Substitutions in a minibinder against a DUF4304 domain-containing protein

Our target is a DUF4304 domain-containing protein from Rhodobacterales.

The target sequence: MRLLVMSKLIEVAMASKSRKLRKSFKLILEPAMAEAGYVVDCPNFRRDRGDTLDVVDIQFWKEGGAFILNVARYVGPLEGLNGFSVPRDRIEIGMLPALRQDRIGPTKSKRMEKLVGWYKFDDIWDDQDSLDKLSEEVVGLLPQLEAWLEDGSMTPNISPESSTYP

The starting binder: MSEEEQEEIAILAHRILRDAERGQRTRVSREQIEEIRRFLRDGATERQARFTRRALRTYERYFAR

All the structures and binding outcomes here are computational predictions, and none has been measured.

We begin with R18→K + R47→S. Binder R18, in helix 1, rests against target G94, while R47, in helix 3, lies against target N82 and G83. With this pair applied, the model expects contact with the target to weaken. K18 still touches G94, and binder S47 and Q48 both hydrogen-bond to the backbone of target N82. Those bonds may not repay the lost packing, but we cannot separate the two substitutions.

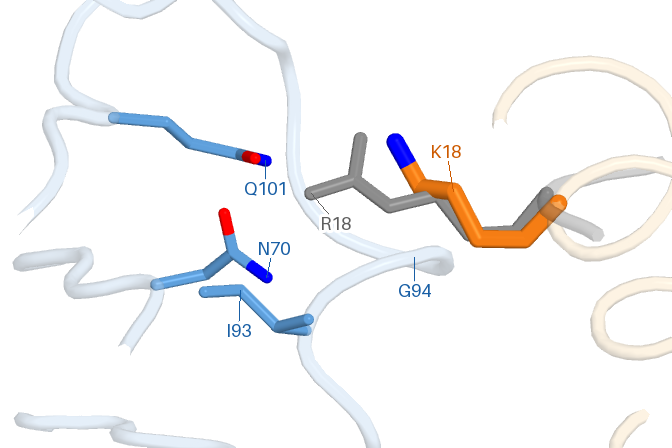
R18→K near target N70, I93, G94 and Q101, with the old side chain gray, the new one orange and the target's residues blue. The close-ups each come from a single predicted structure, whose polar contacts are dashed; the discussion ignores those that don't recur across predictions.

Back on the starting design, take F39→M, in helix 2, where the binder's ring packs against target F84. From what the model says, this likely diminishes binding. Methionine makes no steady target contact, and the salt bridge from binder E8 to target R90 disappears too. A flexible chain seems a poor replacement for a flat ring here.

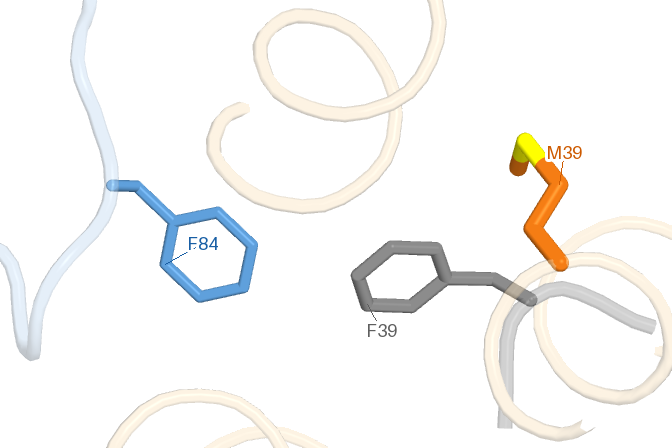
F39→M with target F84.

Next is H14→M, in helix 1, where the histidine leans on target M95. This mutant is predicted to perform worse than the starting design. M14 touches target G94 as well as M95, and binder F51 picks up target F84, so the contacts don't explain the drop. Perhaps the site prefers a ring that can hydrogen-bond.

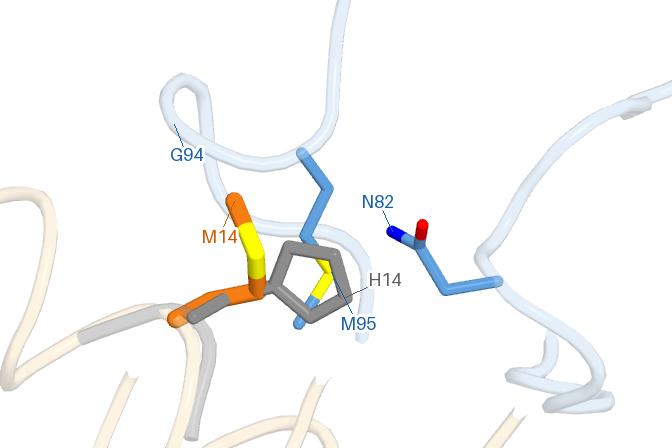
H14→M with target N82, G94 and M95.

Now consider Q6→E + L12→Q, both in helix 1. Q6 only grazes target F84, and L12 has no steady target contact. The computed effect on binding is strongly negative. The model cannot place this binder with confidence, so we have no new contacts to read. Losing a leucine might loosen the binder's fold, or the added charge might be unwelcome; the pair cannot tell us which.

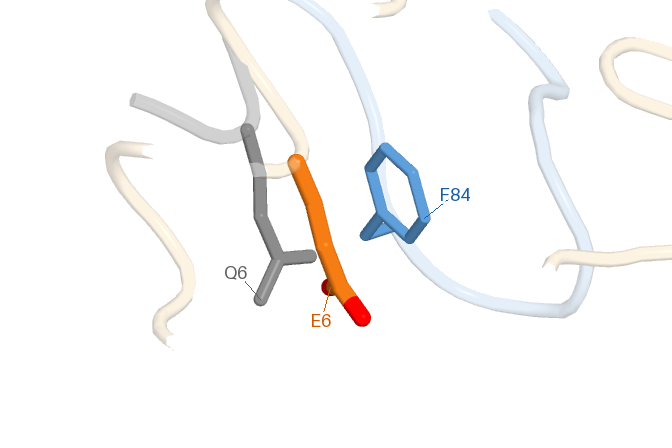
Q6→E with target F84.

E7→R reverses a charge in helix 1, where the glutamate sits against target P87 and forms a salt bridge with target R90. Applied to the starting design, it should weaken contact with the target considerably, according to the model. R7 still reaches P87, and binder R47 gains a hydrogen bond to the backbone of target G80, but the bridge is gone. The likely trouble is a positive charge placed near the target's own arginine.

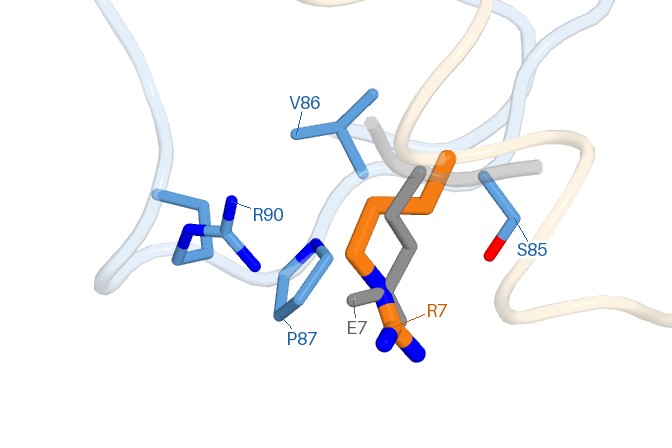
E7→R with target S85, V86, P87 and R90.

R47→E reverses a charge in helix 3, at the arginine lying along target N82 and G83. The model says this likely enhances binding. E47 keeps that packing and adds a hydrogen bond to the backbone of G83, while binder R25 finds the backbone of target K62. A carboxylate is a good acceptor for a backbone NH, which may be why it suits this loop. We carry R47→E forward, and this becomes the best design so far.

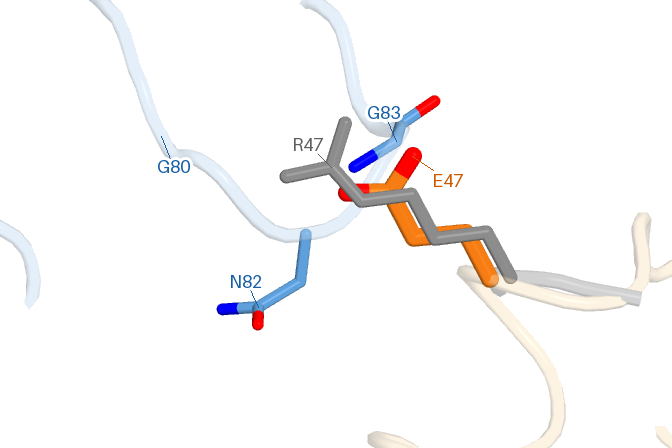
R47→E with target G80, N82 and G83.

On that background we try E7→V, again replacing the glutamate that meets target P87 and R90. This mutant is predicted to outperform the best design so far. Valine packs against target V86, P87 and R90, and binder E4 now bridges to R90, although binder R15 loses its packing on target E92. So the salt bridge at position 7 is dispensable. A compact nonpolar group plausibly suits the proline without repelling the arginine. E7→V stays, alongside R47→E.

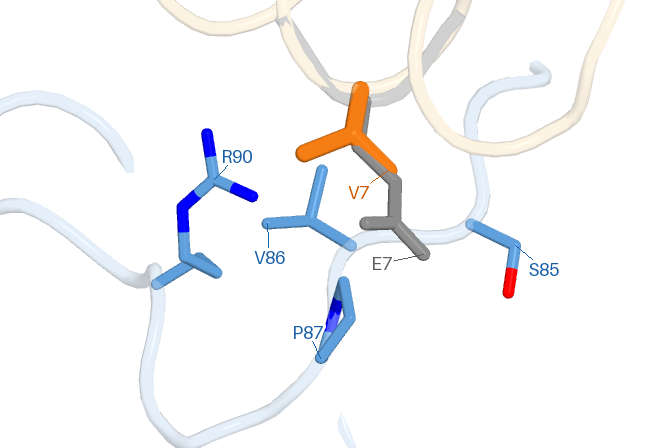
E7→V with target S85, V86, P87 and R90.

Q48→M changes a helix 3 glutamine that hydrogen-bonds to the backbone of target G83 and nestles against G83 and F84. Its predicted effect on binding is negative. Methionine preserves the packing and makes a backbone-to-backbone bond with target N82, but the bond to G83 is lost. I would infer that the glutamine's amide matters, and that similar bulk is not enough.

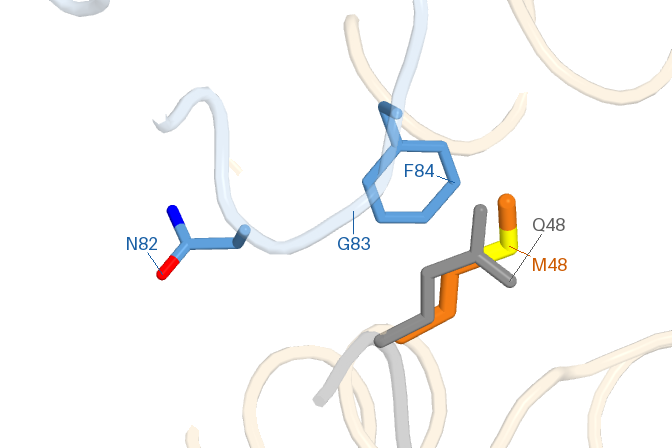
Q48→M with target N82, G83 and F84.

E4→D + H14→A shortens two side chains in helix 1, one bridging to target R90 and the other resting on target M95. With both applied, modelled contact with the target weakens. D4 has no steady contact, A14 touches target G94 and M95, and binder Q6 settles against target F84. Either substitution could be responsible, though the earlier methionine result gives us reason to suspect the missing histidine.

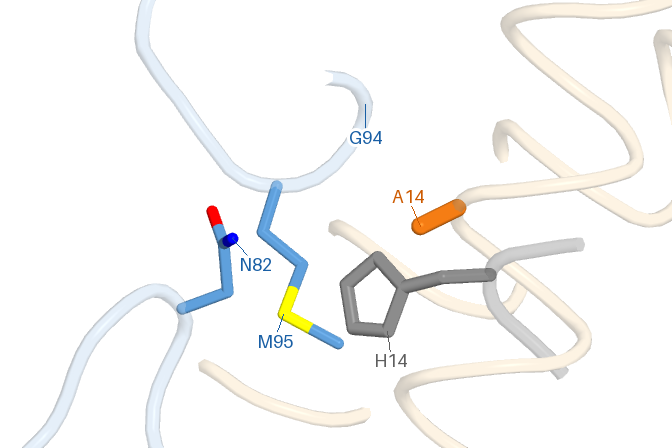
H14→A with target N82, G94 and M95.

I33→L + E35→L takes us to helix 2, where neither original residue holds a steady contact with the target. From what the model says, the pair likely enhances binding. The leucines make no steady contact either, yet the interface shifts. Binder H14 gains a hydrogen bond to target N82, R15 packs on target E92 again, and R18 forms a salt bridge with E92. Binder R22 is no longer close to the like charge of target R103, while V7 lets go of target V86 and R90.

Leucine favors helices, so the pair may steady the binder or adjust how it sits, though neither substitution gets the credit alone. Both join R47→E and E7→V in the best design so far.

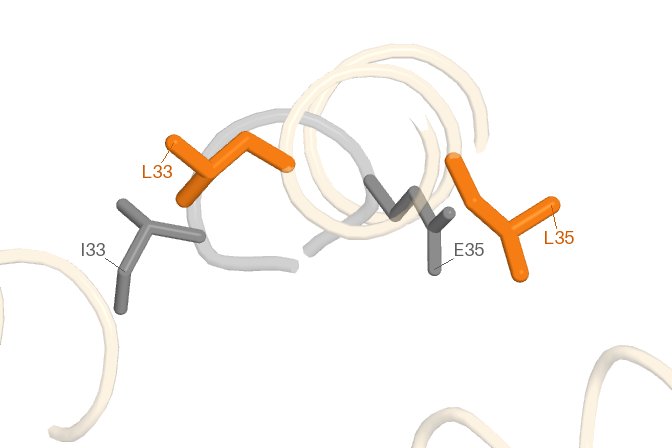
I33→L + E35→L, with no target residue close enough to be drawn.

Now take Q6→K, at the helix 1 glutamine that just brushes target F84. This mutant is predicted to perform on par with the best design so far. Lysine makes the same glancing contact, which suggests a position on the fringe of the interface. We keep the glutamine.

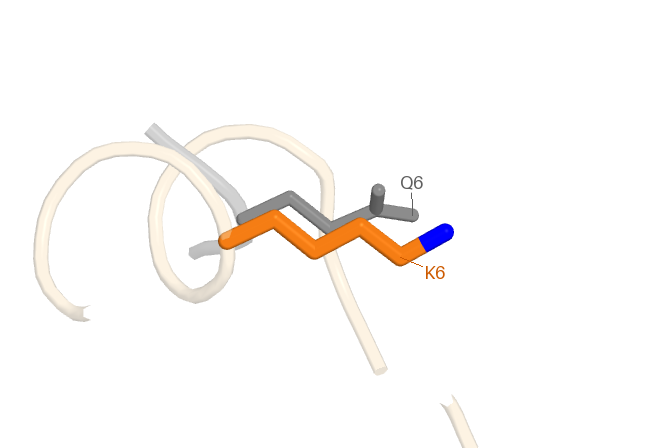
Q6→K, with no target residue near enough to show.

Further along helix 1 comes E21→R, replacing a glutamate with no steady target contact. The computed effect on binding is neutral. Arginine only skims target G94 and finds no charged partner, which is probably why reversing the charge matters so little. It is not carried forward.

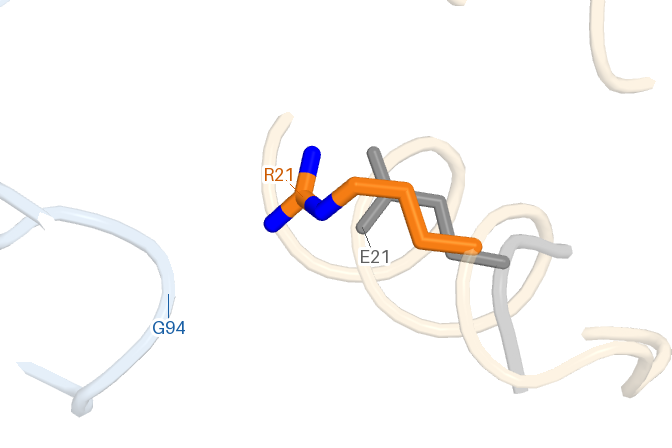
E21→R with target G94.

I9→Y replaces a helix 1 isoleucine that packs against target F84. When it is applied, the model expects contact with the target to weaken sharply. Tyrosine still touches F84, so the contacts alone don't account for this. The larger ring and its hydroxyl may fit poorly in a space shared with the binder's other side chains around F84.

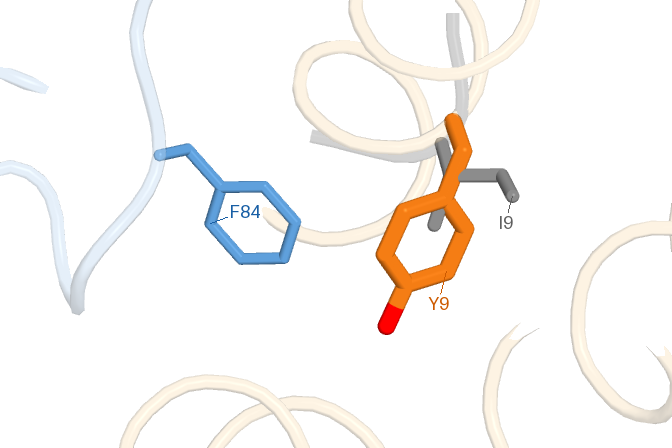
I9→Y with target F84.

With R18→N we return to the helix 1 arginine, which by now forms a salt bridge with target E92. The model says this likely has no real effect on binding. Asparagine gives up the bridge and lies against target G94. That bridge appears to add little, perhaps because binder R15 already pairs with E92. We stay with arginine.

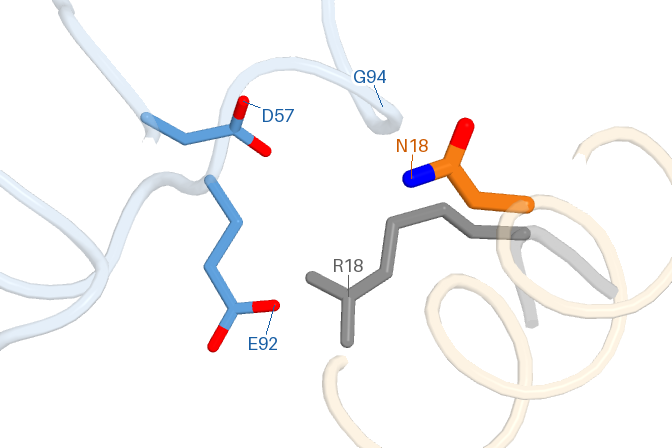
R18→N with target D57, E92 and G94.

Q6→K + E21→R combines substitutions we have seen separately, at a glutamine grazing target F84 and a glutamate without a steady contact. The combined mutant is predicted to match the best design so far. K6 brushes target F84 and R21 brushes target G94, just as they do alone. These margins seem to tolerate extra positive charge without profiting from it, and neither substitution is kept.

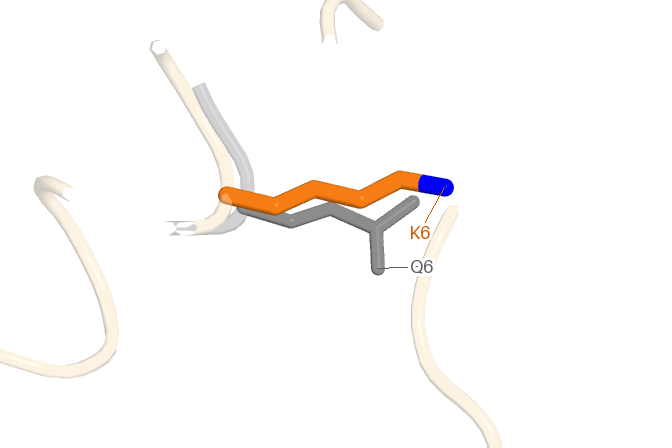
Q6→K from the combined mutant, with no target residue close enough to be drawn.

A10→G removes the methyl group with which this helix 1 position packs against target F84. The predicted effect on binding is neutral. Glycine scarcely reaches F84, but binder I11 gains contact with target V86, which may offset the loss. Alanine remains in place.

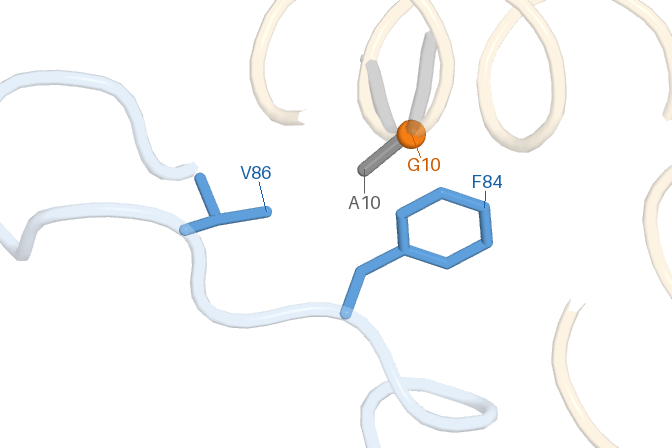
A10→G with target F84 and V86.

F39→Y adds a hydroxyl to the helix 2 ring that meets target F84. With this substitution, the model expects contact with the target to weaken. Tyrosine keeps the packing, so the cause is not obvious; its hydroxyl may be awkward in nonpolar surroundings. Taken with the methionine result, this suggests that the position prefers a plain aromatic ring.

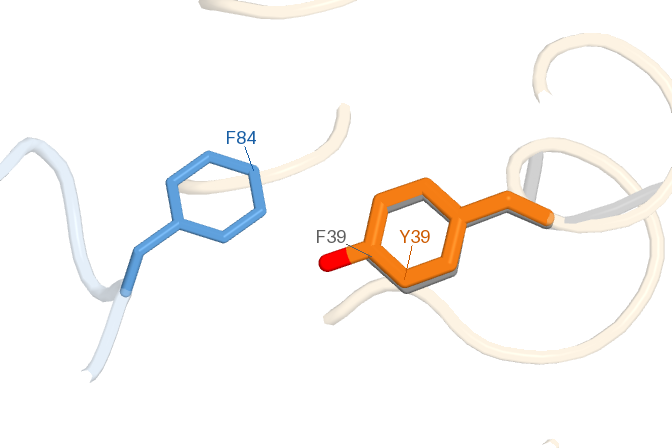
F39→Y with target F84.

E4→I replaces the glutamate near the start of helix 1 that bridges to target R90. From what the model says, binding is likely unaffected. Isoleucine makes no steady target contact, so this bridge also looks dispensable, and the glutamate is retained. That points further toward H14→A as the costly half of E4→D + H14→A, though alanine is never tested alone.

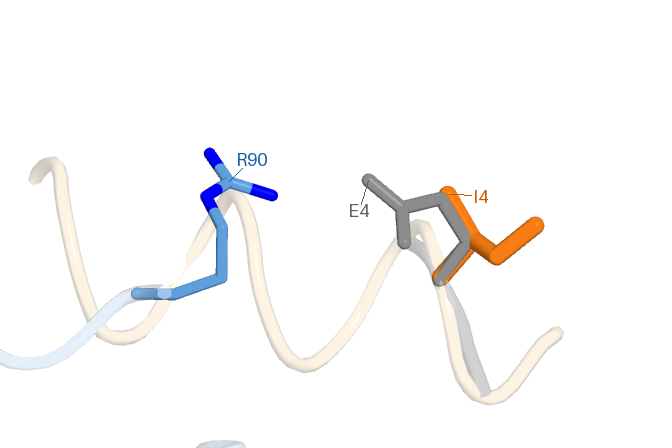
E4→I with target R90.

The best design overall carries E7→V + I33→L + E35→L + R47→E. It is predicted to bind far better than the starting design, and the model is confident in its interface.

Its sequence: MSEEEQVEIAILAHRILRDAERGQRTRVSREQLELIRRFLRDGATEEQARFTRRALRTYERYFAR

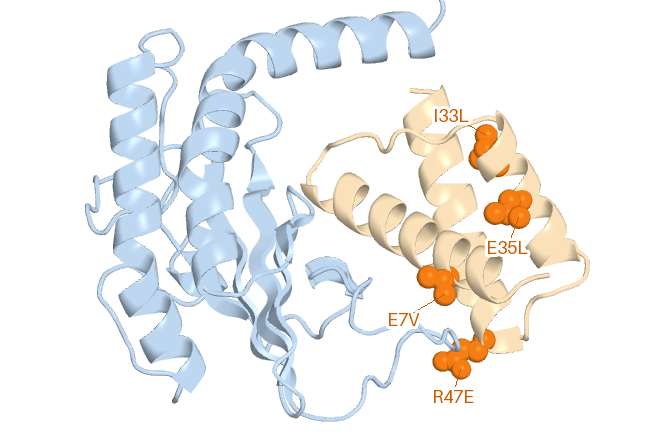
The whole final complex, with the target pale blue, the binder pale orange and the side chains that differ from the start as orange spheres.

So what does this target want from a binder? The predictions favor a close fit around its loop of N82, G83 and F84. Target F84 is met by binder I9, A10, F39 and Q48, with isoleucine preferred at 9 and phenylalanine at 39, while 10 also tolerates glycine. The backbone of target G83 calls for hydrogen-bonding partners, glutamate at binder position 47 and glutamine at 48. Histidine is favored at 14, where it reaches both target N82 and M95, and a small nonpolar valine at 7, against target P87. Away from the contact surface, the leucines at 33 and 35 are favored as a pair.

Binder I11, R15, R22, Q24 and F51 also line the modelled interface, but these mutants do not test them. Binder positions 4, 6, 18 and 21 allow some freedom, and the salt bridges from 4 and 18 appear optional. The predictions advise against arginine at 7 near target R90, tyrosine at 9 or 39, methionine at 14, 39 or 48, and the combination Q6→E + L12→Q.